# Reading a minibinder's interface with shikimate kinase

An arginine projects from a loop of Clostridium shikimate kinase, offering a binder both a positive charge and a long stem to pack against. Elsewhere, the site mixes hydrophobic patches, charged side chains and glycine-rich backbone. The binder is a helical minibinder of 78 residues.

Target sequence: MDKVALIGMPGCGKSTIGKLLESKLSISLIDLDDYITKMEGKSIDELFSKGEDNFRNSESRALREVASLNGSIIVSTGGGIVKNTKNVSVLRENFLVVFIDRPVDNIYEDIDTDSRPLLKNNKDALINLYNERYELYKGACHIHIKNLSHIDKVVDDIIDEIKSYRP

Starting binder: MKFKKYTKEEKEKVLAAISKHALEGSGLDQDMLFNLMKPIVNVMTDEELQEFEELYKKPDSEEELNKLLLKVLKRYKQ

Co-folded model of the target and the binder:
Amino acid sequence: MDKVALIGMPGCGKSTIGKLLESKLSISLIDLDDYITKMEGKSIDELFSKGEDNFRNSESRALREVASLNGSIIVSTGGGIVKNTKNVSVLRENFLVVFIDRPVDNIYEDIDTDSRPLLKNNKDALINLYNERYELYKGACHIHIKNLSHIDKVVDDIIDEIKSYRP
Amino acid sequence: MKFKKYTKEEKEKVLAAISKHALEGSGLDQDMLFNLMKPIVNVMTDEELQEFEELYKKPDSEEELNKLLLKVLKRYKQ
């Protein structure tokens, strides 16, 4: 097994799970958004300020670069990476893709909405975005993990699925 | 006072600023921030877009910015 990609909604646990996988498997973690900022010399919000397509183009180029790296890696991806079908193809062709599925209600409970009135008053929009992406994550993944339990158990389940995966 | 007419590109810059104001530090990624705020920006009038930009430049404008955007959100949801 050479490369693992983590996909899922923001707040699904990709970063925390990725760090634990890095430690337990002794495989380097790449945060794709961090990779994009180094590659472009610009922050993610700067890239988005010129339009979502500008960010998506940078994201696609970064993904292809990471896919071409030598050695074993774990890549933690942005929540929207699956919106571009070419990115899904690159993911499925070059990575063992793990979908970390955390229920949207649990994700929402972790957000400080009291300080964010536009989010507090717009929960339906978050749920709608989750529903649109859920099928995309399912279609993109090789391994589907429900994040419903303690984080260490979820990580162990992912490791077990990775080790038992047969193409 | 005459209001600036906003191009699509200028609306994208306002979208970035609105997303940062409303959702920075939420734990959501930038893609999610943009997709949550884009429908709001799309229904903002040129007057409202200009008011946002003027307020965004001011220190200590958070409450006024929220008032403006919540007014737009309420209109959008009707």

Every structure and binding outcome here comes from a prediction model, and none is measured. Each mutant is compared with the reference, the best design so far.

## The end of helix 1 and the central loop

L23F/D31N/M32L is predicted to impair binding severely. Binder L23 packs against target L119, whereas F23 only grazes target R116. Binder D31 forms salt bridges with target R56, K83 and R133, which neutral N31 trades for a hydrogen bond to R56 and packing on target F48. Binder L32 keeps the methionine's contacts and adds target L126. Losing the charge is a plausible cause, but the edits cannot be separated.

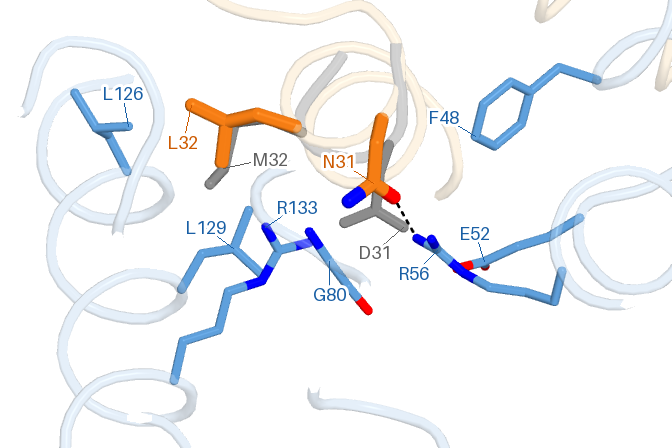
D31N and M32L near target R56, L129 and R133, with old side chains gray, new ones orange and target residues blue. These views use one predicted model apiece and draw its polar contacts as dashes; the text goes by what most predictions agree on, which may be fewer bonds.

With L23E alone, predicted affinity is lower. The glutamate gives up target L119 and finds no steady partner, while binder D31 loses its salt bridge to target K83. A charge probably suits this hydrophobic neighborhood poorly.

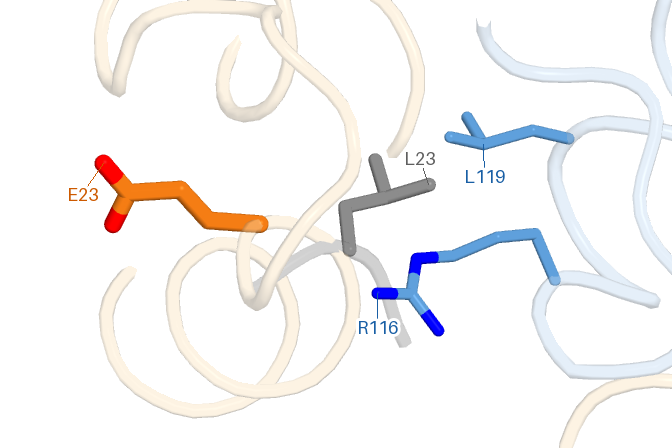
L23E beside target R116 and L119.

E12N/D29F/L69I sharply lowers predicted affinity. In the reference, binder E12 touches target G51, binder L69 packs on target L118, and binder D29 rests on target P10 while hydrogen bonding to the backbone of target G79. The mutant cannot be placed reliably on the target, so there are no new contacts to read.

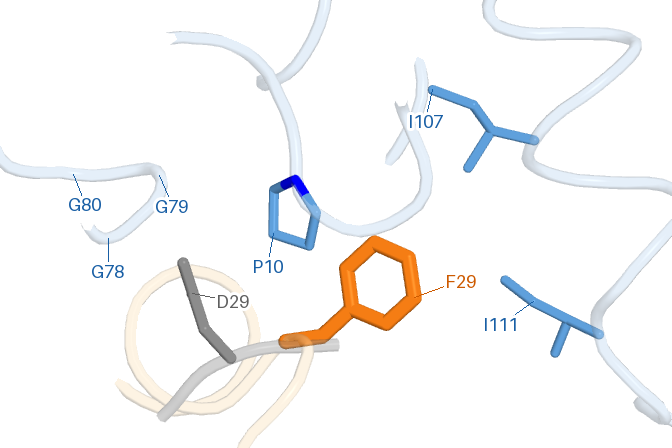
D29F near target P10, G79 and I111.

D29M is also predicted to impair binding severely, again leaving the binder's placement uncertain. This single edit implicates position 29 directly. A short carboxylate can accept hydrogen bonds from exposed backbone, a role that the longer, nonpolar methionine is unlikely to fill.

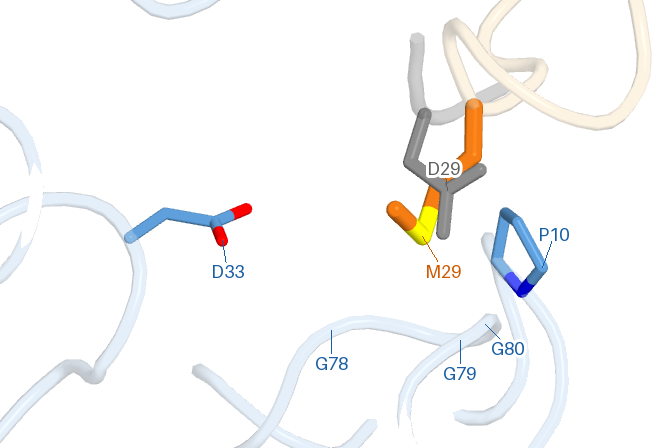
D29M beside target P10 and G78 through G80.

A22M is predicted to improve binding and becomes the reference. Alanine reaches only target L118, whereas methionine spans L118 and L119, probably covering the leucine pair more fully. Binder K20 also gains contact with target D45, although binder L23 lets go of L119 and binder D31 loses its bridge to target K83.

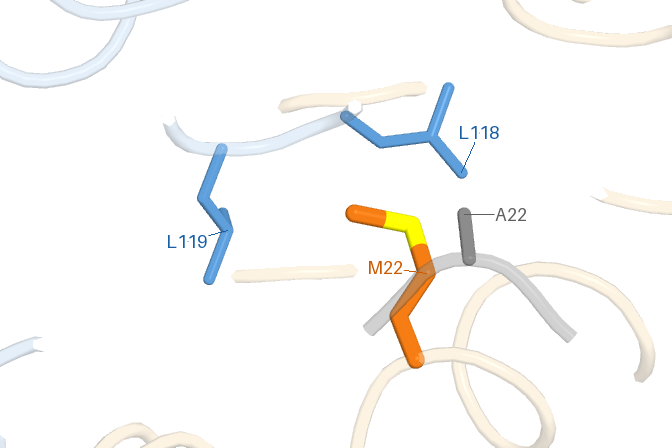
A22M against target L118 and L119.

## Helix 2 and the helices beside it

Predicted affinity rises with Q30M/F34W, and both edits are carried forward. Binder Q30 hydrogen bonds to target D45, while M30 instead packs across target I44, D45 and F48. Binder W34 retains the phenylalanine's contacts with target F48 and E52 and extends to G51. Broader nonpolar coverage around F48 may outweigh the lost hydrogen bonds, though neither edit can take the credit alone.

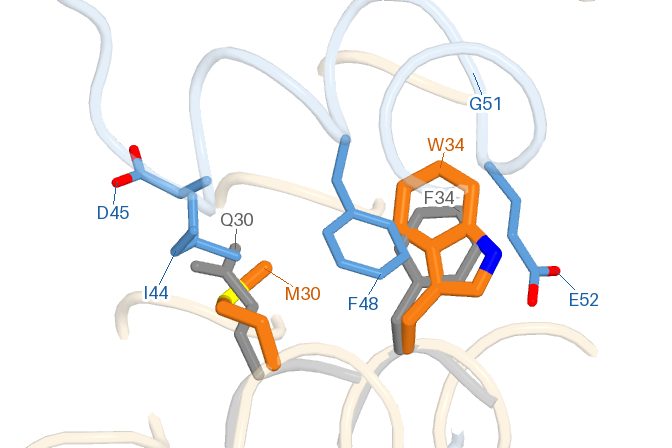
Q30M and F34W near target I44, D45, F48, G51 and E52.

H21F leaves predicted affinity about the same and is not kept. Binder H21 has no steady target contact, and F21 hydrogen bonds to target R116 through its backbone, rather than its ring. Nearby, binder M22 gains packing on R116 as binder S26 loses it, so the changes may cancel.

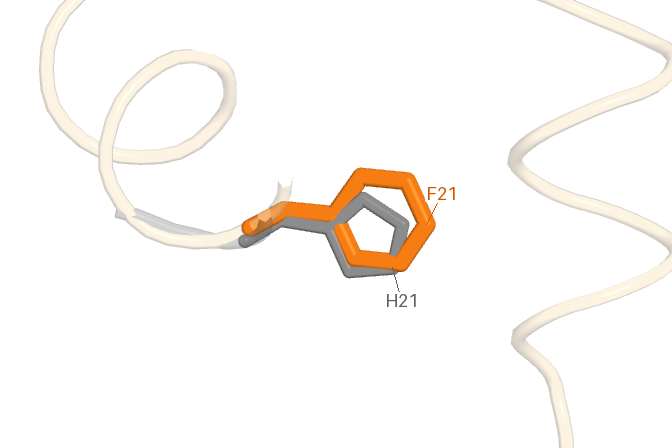
H21F, with no target residue close enough to be drawn.

D29N/L73V is predicted to impair binding. Binder N29 stays on target P10 but loses the hydrogen bond to target G79, despite having nearly the shape of aspartate. On helix 4, binder L73 contacts target L118, N121 and N122, while the shorter valine reaches only N121. Either loss could matter, and the reference stands.

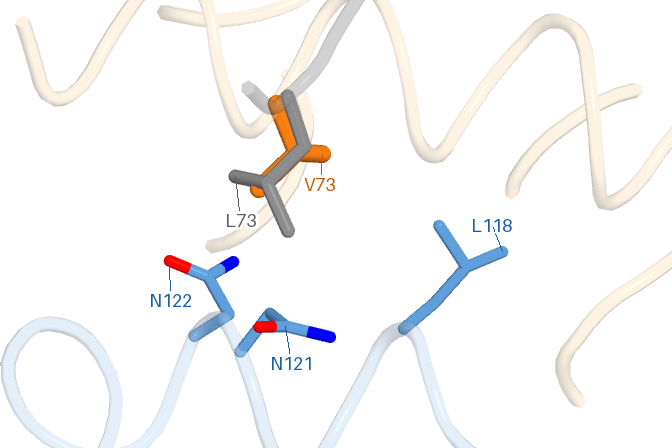
L73V beside target L118, N121 and N122.

For L70M, predicted binding is essentially unchanged. Both side chains pack on target P117, L118 and N121, so methionine's flexibility seems to offer nothing extra. The reference keeps leucine.

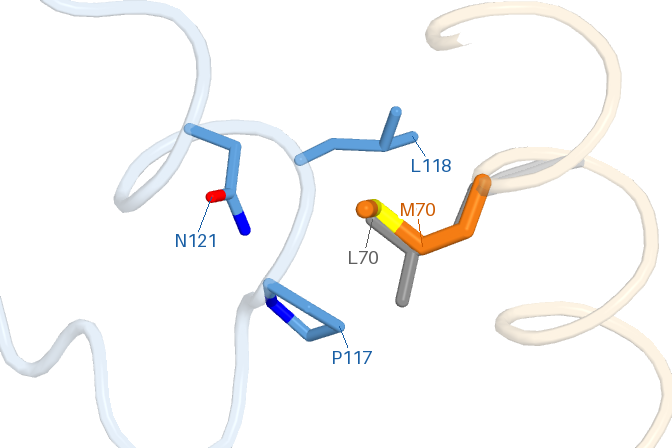
L70M against target P117, L118 and N121.

## The surface around target F48

A16F lowers predicted affinity. Binder A16 sits against target F48 and S49, and the phenylalanine adds target D45. However, binder K20 loses D45 and binder L28 loses target P10. The ring may crowd a close approach between helices, so that its new contact costs others.

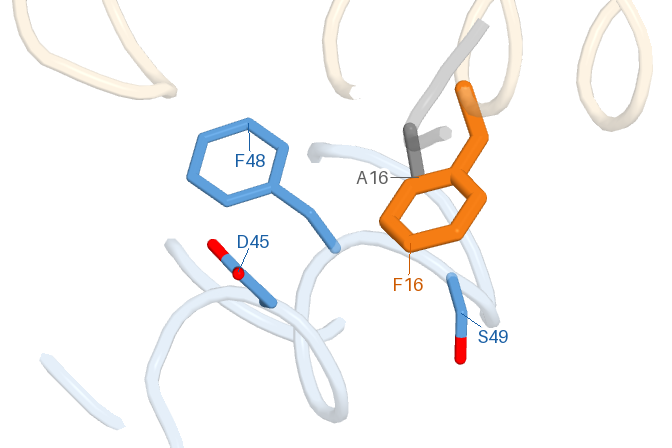
A16F beside target D45, F48 and S49.

W34Y makes little difference to predicted binding, and tryptophan stays. Tyrosine keeps target F48 and E52, giving up G51 but gaining a hydrogen bond to the E52 backbone. Either aromatic side chain appears able to cover this surface.

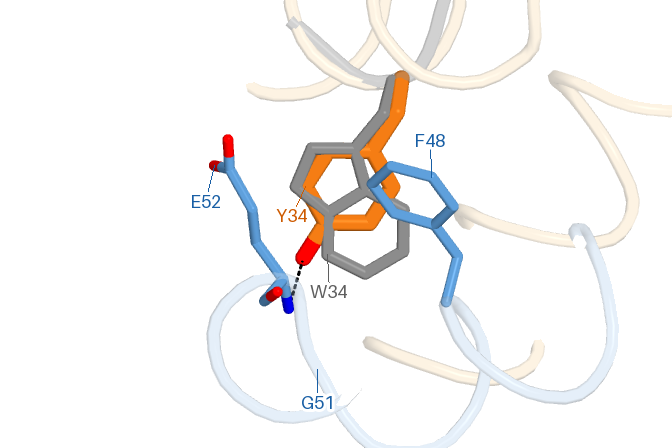
W34Y near target F48, G51 and E52.

With M30I/L70H, predicted affinity holds roughly level, so the reference is unchanged. Binder I30 packs on target I44, D45 and F48 just as methionine does. Binder H70 leaves target P117 and only brushes L118 and N121. This suggests that close packing at position 70 is dispensable, unless the isoleucine compensates.

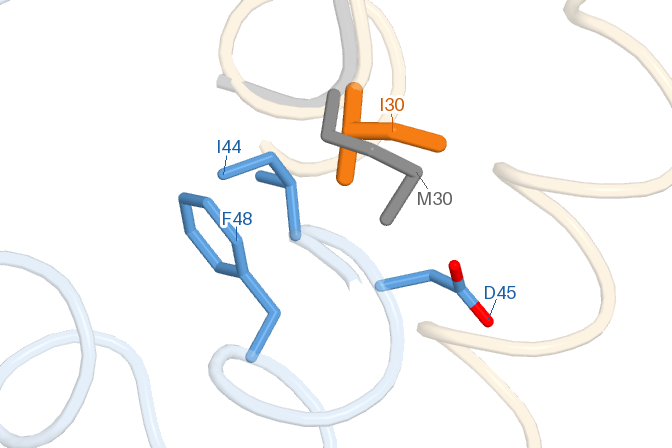
M30I against target I44, D45 and F48.

## The polar margins

E12T/H21F/N35Q is predicted to improve binding, and all three edits enter the reference. Binder T12, like the glutamate, only skims the target around S49 to G51. Binder F21 now packs on target R116 as well as making the backbone hydrogen bond. Binder Q35 keeps the asparagine's contact with target L129 and adds a hydrogen bond to target E52, plausibly through its extra length. Because H21F alone is neutral, the gain probably needs at least one of the other edits.

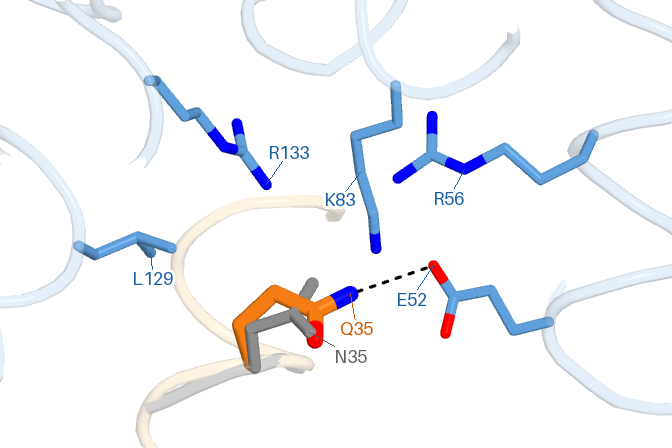
N35Q among target E52, R56, L129 and R133.

Predicted affinity falls steeply with A16Y/D29F. Binder Y16 adds packing and a hydrogen bond to target D45, but binder K20 again loses that residue. Binder F29 packs on target M9 and P10 without the aspartate's bond to G79, and binder F21 loses hold of target R116. Both edits echo earlier setbacks at these positions, though their shares are unknown. Neither is kept.

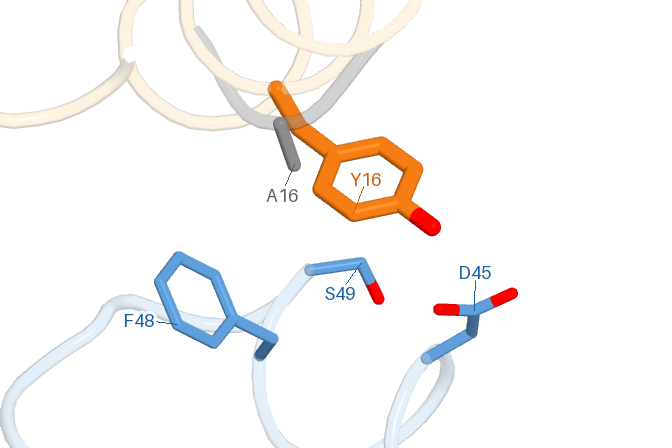
A16Y beside target D45, F48 and S49.

E24M/E62D has no appreciable effect on predicted binding and is set aside. Binder residue 24 only grazes the target's R116 loop as either glutamate or methionine. Binder D62 preserves the glutamate's salt bridge to R116, suggesting that the arginine can accommodate a shorter acid.

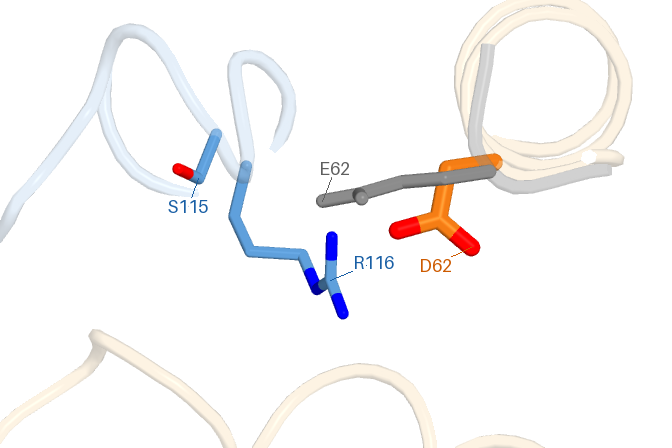
E62D near target S115 and R116.

## The whole interface

The best design overall carries E12T/H21F/A22M/Q30M/F34W/N35Q. Its predicted affinity is far higher than that of the starting binder, and its interface is modelled with confidence.

Final binder: MKFKKYTKEEKTKVLAAISKFMLEGSGLDMDMLWQLMKPIVNVMTDEELQEFEELYKKPDSEEELNKLLLKVLKRYKQ

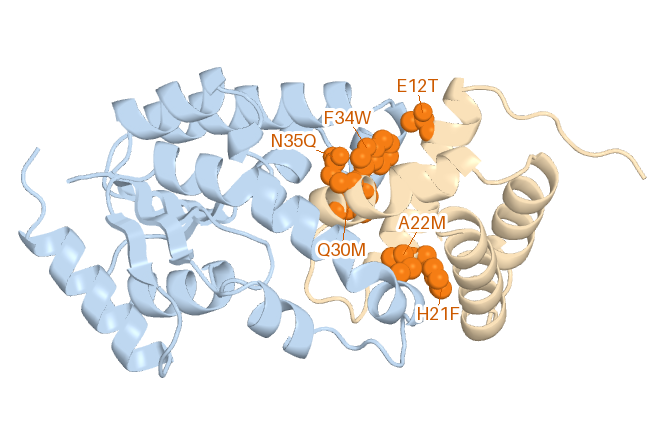
The final complex, with the target pale blue, the binder pale orange and side chains that differ from the start as orange spheres.

The predictions favor a polar center flanked by hydrophobic packing. At the center, they favor aspartate at binder position 29, against target P10 and the G79 backbone. Every mutant that replaces it fares worse, although only D29M tests the position alone. Binder D31, paired with target R56 and R133, also looks worth preserving, on less direct evidence.

On one flank, target F48 suits methionine or isoleucine at binder position 30 and tryptophan or tyrosine at 34, with a small residue at 16. On the other, target L118 and L119 favor the reach of binder M22, with binder L73 also packing on L118. At the margins, the best design meets target E52 with binder Q35, and target R116 with binder F21 and an acid at 62. Binder positions 24 and 70 appear tolerant.

The predictions argue against large nonpolar residues at binder position 29, aromatic bulk at 16 and a negative charge at 23. Larger side chains seem to help this target's binders where they extend hydrophobic packing without disturbing the polar center.